# Tuning a nanobody against a MerR family regulator

The starting design is a nanobody that sits against a mostly helical patch of a MerR family transcriptional regulator from Gammaproteobacteria. All structures and binding changes here are computed predictions, not laboratory observations.

Target: MKIKQHERVTGILLDEESELSLSELCRACGVPAERIIALVEEGVIEPRHRQPQWRFSGICVRRVRRAYTLERDLGINLAGAALAIELLEEIERLQAHLARVEQRRKR

Starting nanobody: EVQLVESGGGLVQPGRSLTLSCAASGSTLTGDIMGWYRQAPGKQRELVAAILFALTNYADSVKGRFTISRDNAKNSIYLQMNSLRPEDTALYYCARSKDPDDGDDYWGQGTQVTVSS

Predicted complex (target, then binder):
Amino acid sequence: MKIKQHERVTGILLDEESELSLSELCRACGVPAERIIALVEEGVIEPRHRQPQWRFSGICVRRVRRAYTLERDLGINLAGAALAIELLEEIERLQAHLARVEQRRKR
Amino acid sequence: EVQLVESGGGLVQPGRSLTLSCAASGSTLTGDIMGWYRQAPGKQRELVAAILFALTNYADSVKGRFTISRDNAKNSIYLQMNSLRPEDTALYYCARSKDPDDGDDYWGQGTQVTVSS
């Protein structure tokens, strides 16, 4: 199973190897810079590089979106969202591992 | 893809109870934020209740009267609605909150709840 996220003109690839400026991340997520700064301060996302300017992995778009839905739908503050996102990502990793183990047992 | 099918709506008198069900097919609900939303005529759709694992959240207008629950074995969520009021009259939608990969919410077709004498 592969993740297919290809956006060209105004979009950004959503994988670990892509890099986004602050403005590109804001545009991809539809949020102002103040929101991204707050997410960095709370540990939801972390810039890959800070100099000469902030650079973010493309996977940060996913985290920004998750923080939004956790706040909107469940009322979780950003510190709780940071923890929840880490745990959800670990669950996804473990589920992918289990799927590989099950596939090997069949063939 | 995920399909969400609501059921359990109907006409009830004020003060009575009703249980809504939402069955999901195509994928598991574990790890997704699921919810019940409602839309009355002429009004915007509003969140009624949401659930992620054991964590729940409710609109102020339904706290203490409505309960959301989840049955992973049946891939379903439920909304128990007690002490129904005429202002609860609406089309109730089951929803899966935005997929982090494509950013869209997913909705069922809705089930009508009408609270009237």

Numbering runs sequentially along each chain, without an antibody scheme. The binder's Ile33 in CDR1 and Leu52, Leu55 and Asn57 in CDR2 gather around target Leu74, while its Tyr37, Asn57 and Ser97 hydrogen-bond to target Asp73. In CDR3, Asp101 and Asp105 form salt bridges with target Arg62 and Arg72. Each variant is built from and compared with the best design so far, called the parent.

## Variant 1

The binder's changes are Ile33→Val, Ile51→Leu, Asn57→Asp and Ser97→Gly. Ile33 rests against target Thr69, Leu70, Asp73 and Leu74, Ile51 grazes Leu74, and the other two hydrogen-bond to Asp73.

The predicted interface is worse than the parent's, and no reliable pose emerges. Plausibly, glycine forfeits a hydrogen bond while the new aspartate repels target Asp73.

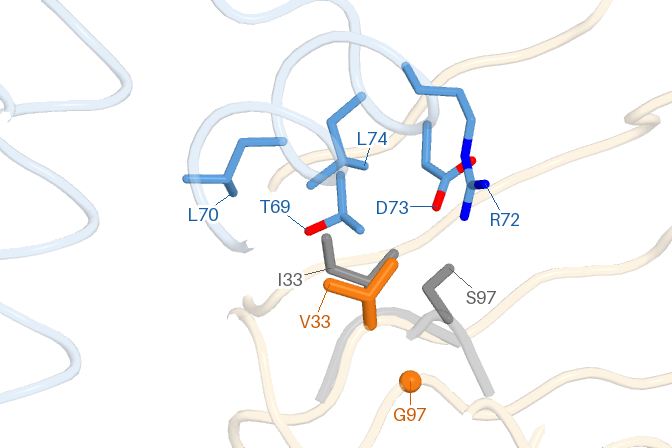
Ile33→Val and Ser97→Gly on the parent's pose, with old side chains gray, new ones orange and target residues, including Asp73 and Leu74, blue. Throughout, dashed lines are the polar contacts of just the one model drawn; the text counts only contacts that most of the models share.

## Variant 2

Next come Ile51→Val, Ser97→Tyr and Asp101→Arg. The old residues respectively brush target Leu74, hydrogen-bond to Asp73 and pair with Arg62.

Predicted affinity seems to stay about where it was, so the parent is kept. Binder Tyr97 retains the hydrogen bond and adds packing against target Thr69 and Asp73, but the pose shifts and the salt bridges to Arg62 and Arg72 disappear. Gains and losses may cancel.

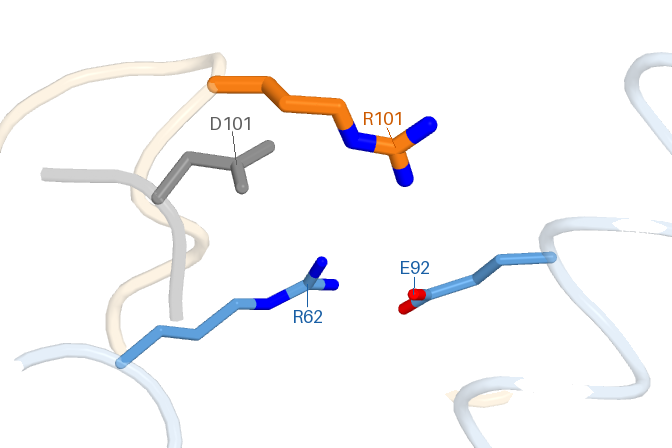
Asp101→Arg in the new pose, with target Arg62 and Glu92.

## Variant 3

This variant carries Ala50→Asp, Ile51→Val and Lys98→Trp. Ala50 lies against target Asp73, Ile51 skims Leu74, and Lys98 has no lasting contact.

Compared with the parent, it gives far looser predicted binding and cannot be placed reliably. A carboxylate pressed against target Asp73 is a likely culprit, though the bulky tryptophan could contribute.

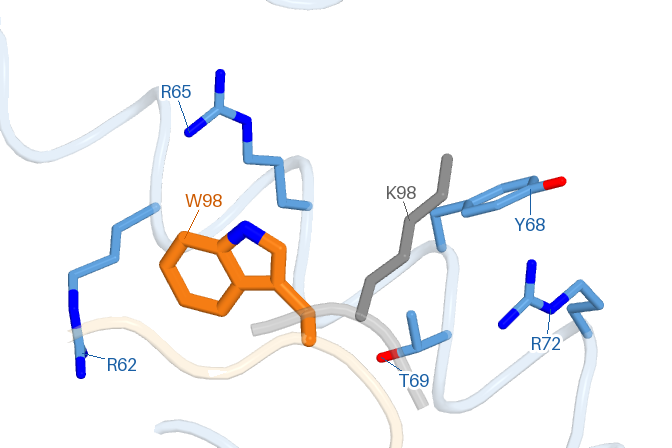
Lys98→Trp on the parent's pose, with target Arg65, Tyr68 and Thr69.

## Variant 4

Leu55→Phe, Asn57→Lys and Asp105→Gln replace residues that respectively touch target Leu74 and Ile76, bond to the Asp73 backbone and pair with Arg72.

The modelled interface is poorer than the parent's, with an uncertain pose. Glutamine cannot keep the salt bridge, and lysine probably fits badly where a short amide met the backbone.

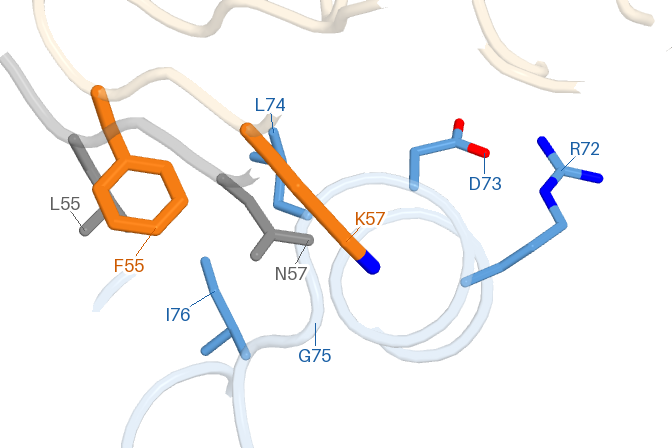
Asn57→Lys and Leu55→Phe, with target Arg72 through Ile76.

## Variant 5

The changes are Leu52→Gly, Phe53→Tyr and Asp101→Ala. Leu52 covers target Leu74, Phe53 meets target Leu88 and Ile91, and Asp101 pairs with target Arg62.

These appear to leave predicted affinity much lower. There is no dependable pose, but stripping away both a hydrophobic side chain and a salt bridge could explain the drop.

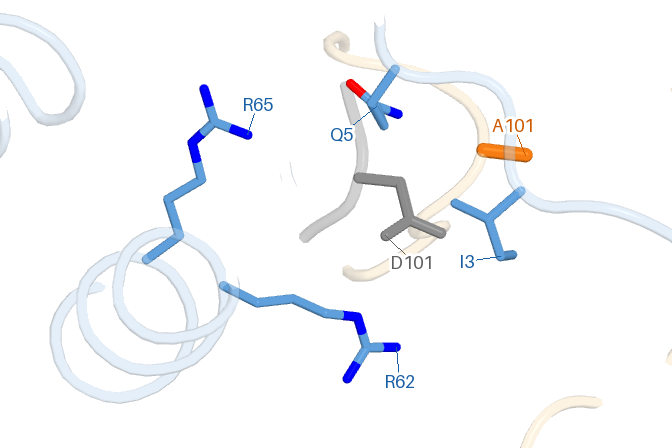
Asp101→Ala on the parent's pose, with target Arg62 and Arg65.

## Variant 6

Here Leu52→Met joins Pro100→Leu, Asp101→Gln and Gly103→Tyr. Leu52 touches target Leu74, while the three CDR3 residues face target Arg62, Arg65 and Arg66, the glycine only lightly.

The set produces tighter predicted binding and becomes the parent. In a shifted pose, Met52 reaches target Leu70, Leu74 and Leu88. Leu100 lies against target Arg66 and Leu70, its backbone bonding to Thr69. Gln101 rests on target Arg65, and Tyr103 packs against and hydrogen-bonds to target Asp73. Broader hydrophobic coverage may outweigh the loss of the original salt bridges, though no single change can be credited.

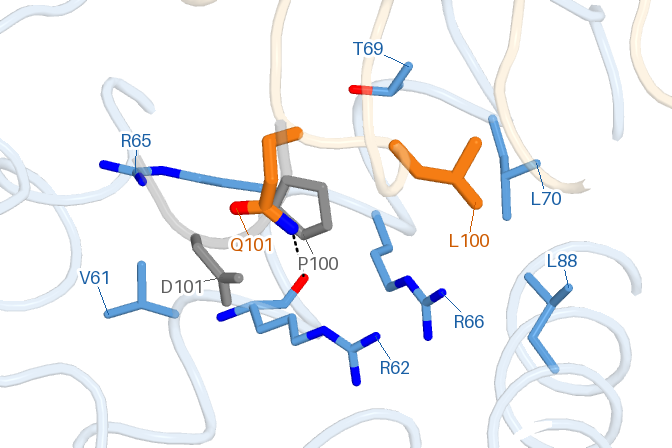
Asp101→Gln and Pro100→Leu in the new pose, with target Arg65, Arg66, Thr69 and Leu70.

## Variant 7

Gln101→Asp, Asp102→Ser and Tyr103→Asp alter CDR3 residues that now respectively touch target Arg65, form a salt bridge with Arg72 and bond to Asp73.

The computed interface falls short of the parent's. The binder shifts, its positions 102 and 103 disengage, and its Leu100 loses target Thr69 and Leu70. Restoring Asp101 does not recover the bridge to target Arg62, suggesting that charge helps only when the loop positions it well.

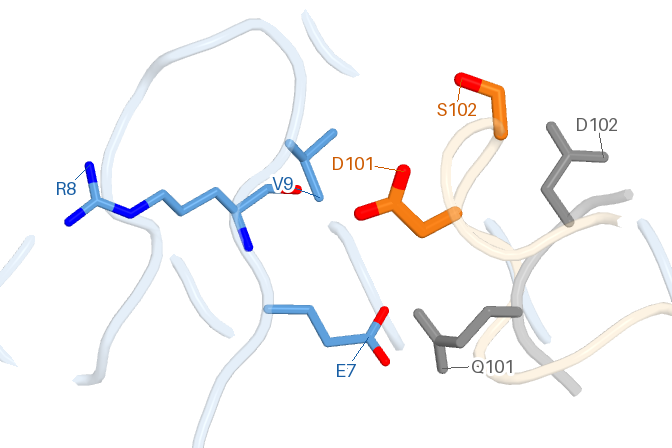
Gln101→Asp and Asp102→Ser in the new pose, with target Glu7, Arg8 and Val9.

## Variant 8

This one combines Thr30→Gly, Leu55→Ile and Ser97→Asn. Thr30 has no stable contact, Leu55 leans on target Leu74, and Ser97 now just grazes target Thr69.

Predicted affinity seems higher, and all three changes carry forward. Ile55 only brushes target Leu74, Asn97 lightly meets target Thr69, Arg72 and Asp73, and binder Ile33 loses some packing. These contacts do not explain the gain.

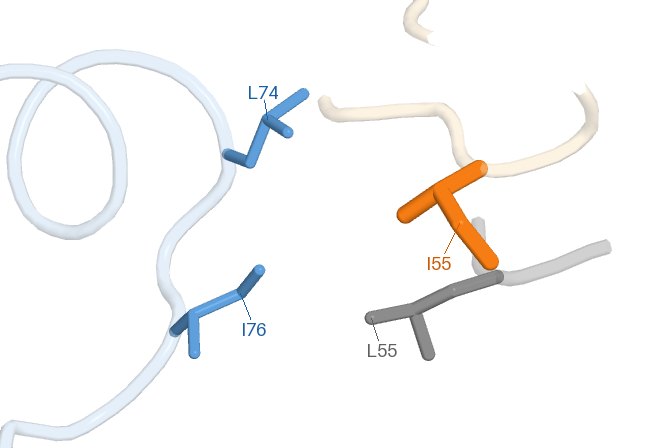
Leu55→Ile, with target Leu74 and Ile76.

## Variant 9

The changes are Ile51→Gln, Met52→Tyr, Asn57→His and Tyr103→Glu. Ile51 skims target Leu74, Met52 covers target Leu74 and Leu88, and the other two hydrogen-bond to target Asp73.

Predicted binding is far looser than the parent's. The pose moves, Tyr52 keeps only target Leu74, and His57 bonds to the backbone of target Arg72 instead. Glu103 disengages, perhaps repelled by target Asp73. Binder Asp99 also loses salt bridges to target Arg62 and Arg66, and new hydrogen bonds elsewhere apparently cannot compensate.

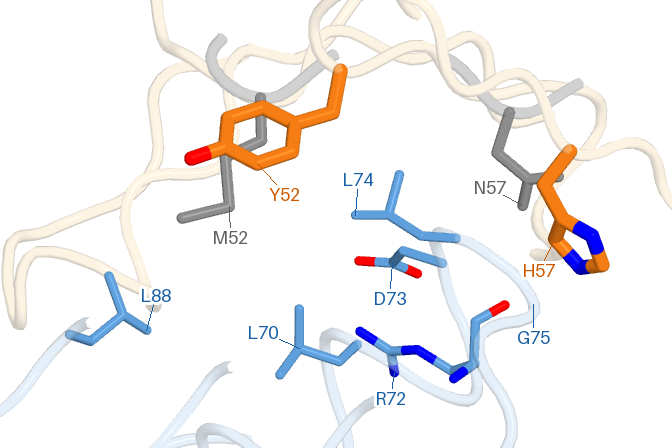
Asn57→His and Met52→Tyr, with target Arg72, Asp73, Leu74 and Leu88.

## Variant 10

Ile51→Leu and Asn57→His come with Asp104→Glu and Asp105→Ile. Ile51 grazes target Leu74, Asn57 bonds to the target Asp73 backbone, and neither binder aspartate holds a lasting contact.

The interface is predicted to be worse than the parent's. His57 still lies against target Asp73 and Leu74 but lacks the hydrogen bond, and binder Tyr103 leaves Asp73 for target Arg65 as the pose shifts. Those lost bonds may account for the decline.

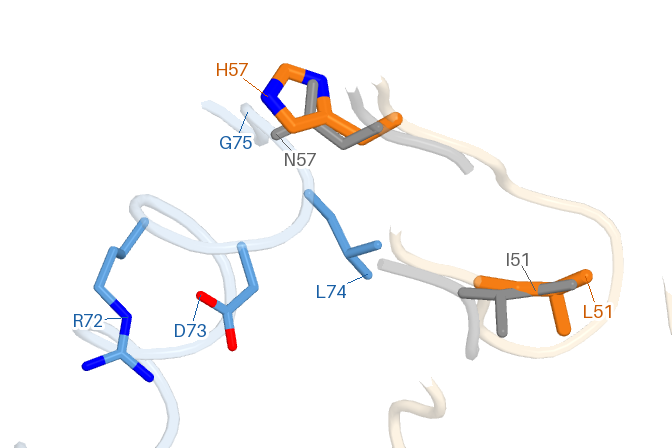
Asn57→His and Ile51→Leu, with target Arg72 through Gly75.

## Variant 11

Now the set is Ile33→Asn, Asn57→Trp, Asp102→Asn and Tyr103→Asn. Ile33 and Asn57 contact target Asp73 and Leu74, Tyr103 bonds to that aspartate, and Asp102 has no steady partner.

Computed affinity appears much lower, with no trustworthy pose. Putting a polar group beside target Leu74 and a large indole in place of a small amide probably disrupts this patch.

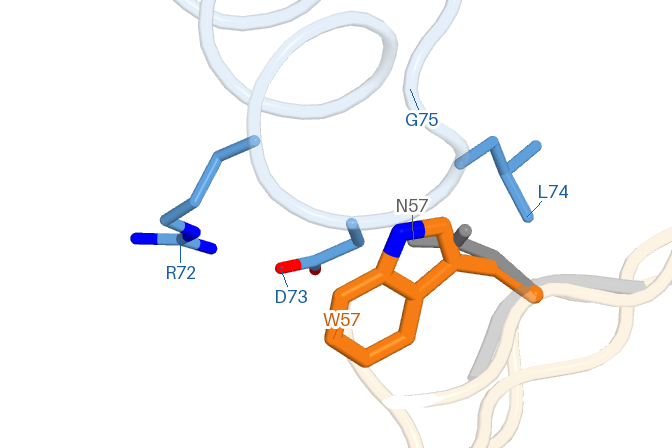
Asn57→Trp on the parent's pose, with target Arg72 through Gly75.

## Variant 12

This variant has Met52→Tyr, Ile55→Leu and Leu100→Tyr. Met52 spans target Leu74 and Leu88, Ile55 brushes Leu74, and Leu100 sits against target Arg66, Thr69 and Leu70.

Together they produce far weaker predicted binding. Tyr52 touches only target Leu74, and Tyr100 gives up target Leu70 while reaching Leu88. The binder shifts and its Tyr103 releases target Asp73. The rings may be too bulky for sites that suit aliphatic chains.

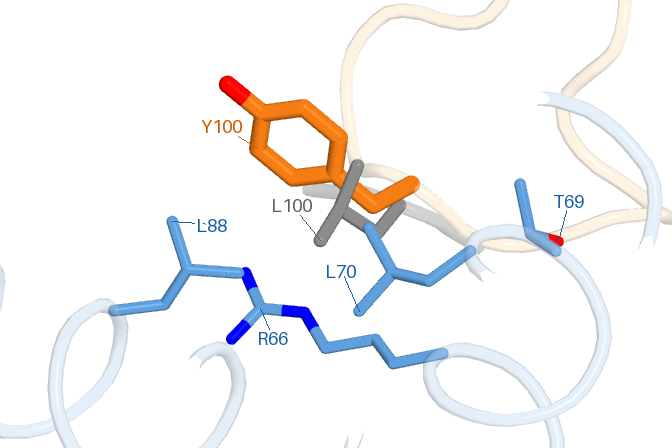
Leu100→Tyr, with target Arg66, Thr69, Leu70 and Leu88.

## Variant 13

Asn57→Gln and Tyr103→Gln replace two hydrogen-bond partners of target Asp73, while Leu100→Tyr alters the residue lying on target Arg66, Thr69 and Leu70.

The modelled interface is much worse than the parent's, and the pose is unresolved. Glutamine keeps the amide of binder Asn57, but its extra length may misplace it. Either other change could matter as much.

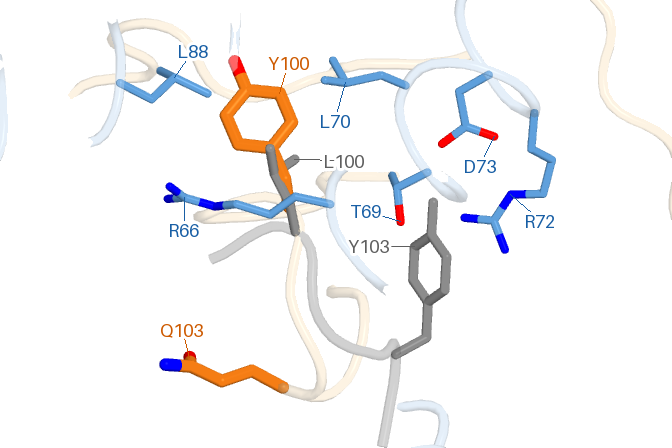
Leu100→Tyr and Tyr103→Gln, with target Arg66, Leu70 and Asp73.

## Variant 14

The changes are Asp32→Tyr and Met34→Ala in CDR1, plus Asp102→Ser in CDR3. None of the old residues consistently touches the target.

They seem to raise predicted affinity, making this the parent. Only Ser102 reaches the target, grazing Arg65. In the shifted pose, binder Gln101 gains hydrogen bonds to target Arg65 and Arg66, and Ile55 settles onto target Leu74, while Met52 loses target Leu88 and Asp99 loses its bridge to target Arg62. The benefit may be indirect, through loop shape.

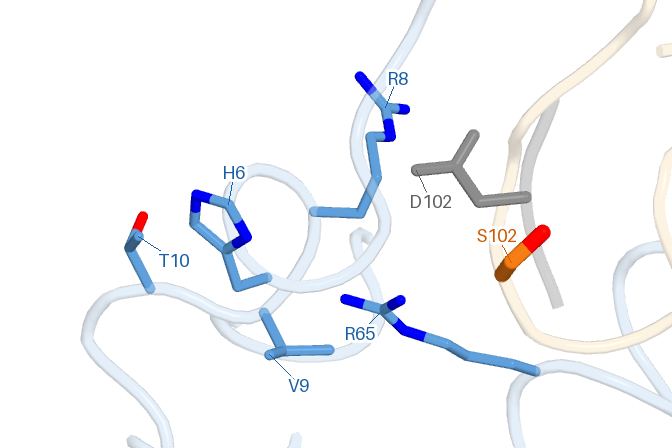
Asp102→Ser, with target His6, Arg8 and Arg65.

## Variant 15

Next are Asn57→Phe, Lys98→Leu and Tyr103→Glu. Asn57 holds the target Asp73 backbone, and Lys98 has no regular contact. Tyr103 now nestles against target Cys29, Arg65 and Tyr68, bonding to the Cys29 backbone.

Against the parent, predicted binding is much looser, and no clear pose results. Phenylalanine has no side-chain hydrogen-bonding group, and glutamate probably cannot replace the ring's packing.

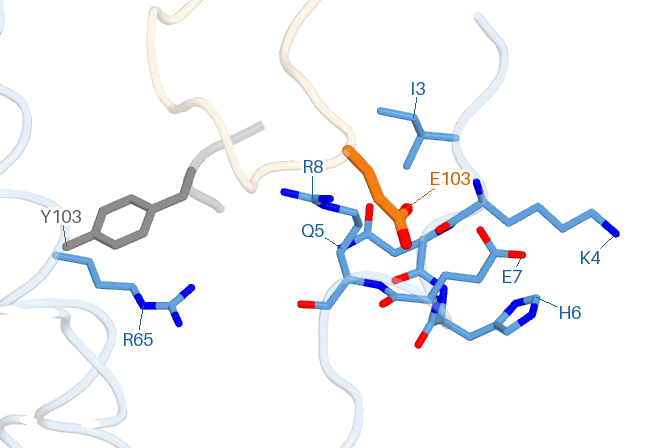
Tyr103→Glu on the parent's pose, with target Ile3 through Arg8 and Arg65.

## Variant 16

This set is Ile51→Arg, Ile55→Leu, Leu100→Val and Tyr103→Arg. Both isoleucines meet target Leu74, Ile51 only faintly. Leu100 covers target Arg66 and Leu70, and Tyr103 contacts target Cys29, Arg65 and Tyr68.

The predicted interface is far poorer than the parent's, without a reliable pose. Valine may be too short to reach target Leu70, and the new Arg103 may repel target Arg65.

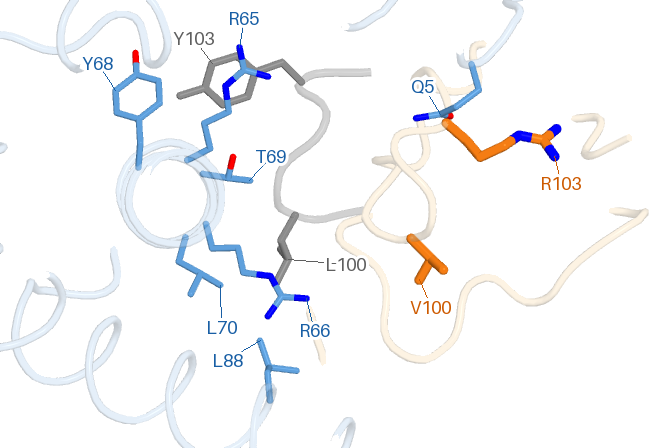
Leu100→Val and Tyr103→Arg on the parent's pose, with target Arg65, Arg66, Tyr68 and Leu70.

## Variant 17

Ile33→Arg and Ile55→Val accompany Ser102→Tyr and Asp104→Val. Both isoleucines rest on target Leu74, Ile33 also on Asp73. Ser102 skims target Arg65, and Asp104 has no stable contact.

Predicted affinity appears far lower, and the pose is uncertain. Although arginine could in principle pair with target Asp73, its size and charge probably spoil the packing around Leu74.

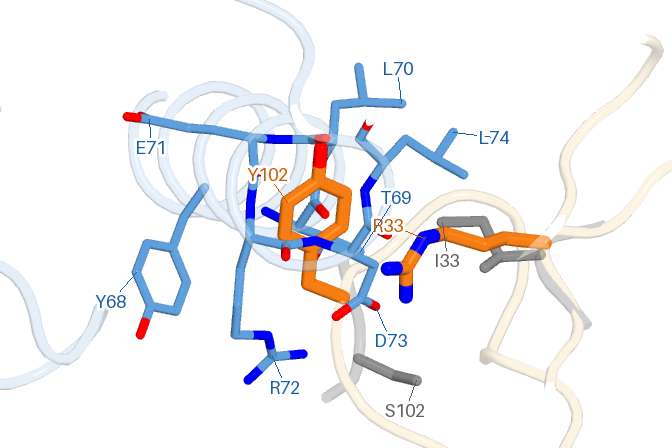
Ser102→Tyr and Ile33→Arg on the parent's pose, with target Tyr68 through Leu74.

## What this target wants

The best design is variant 14, which also carries the changes from variants 6 and 8. It is predicted to bind far better than the start, with a confidently modelled interface.

Final nanobody: EVQLVESGGGLVQPGRSLTLSCAASGSTLGGYIAGWYRQAPGKQRELVAAIMFAITNYADSVKGRFTISRDNAKNSIYLQMNSLRPEDTALYYCARNKDLQSYDDYWGQGTQVTVSS

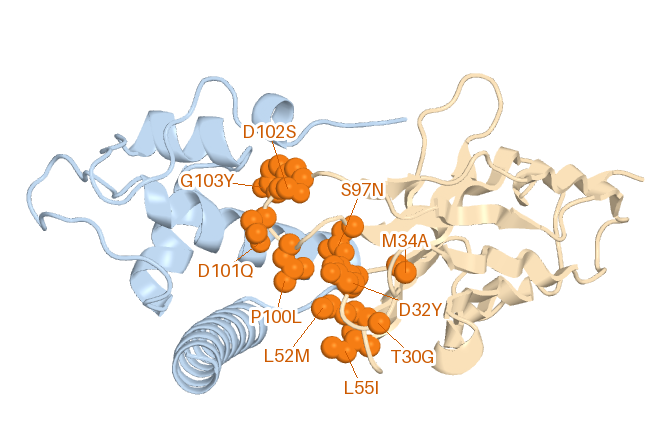
The final complex, with the target pale blue, the binder pale orange and side chains that differ from the start as orange spheres.

The predictions favor aliphatic side chains around target Leu74, supplied by binder Ile33, Met52 and Ile55, alongside a compact Asn57 that bonds to the target Asp73 backbone. In CDR3, they favor Leu100 against target Arg66 and Leu70, a neutral Gln101 hydrogen-bonding among the target's arginines, and an aromatic Tyr103 against target Cys29, Arg65 and Tyr68. The starting salt bridges appear dispensable, and changes outside the contact surface may help.

The predictions argue against an acid at binder position 50, polar or charged residues at 33, glycine or tyrosine at 52, and tyrosine or valine at 100. Every variant replacing Ile33, Asn57, Leu100 or Tyr103 is predicted to bind worse. Those changes always come with others, so individual blame is uncertain, but these are the binder residues to preserve first.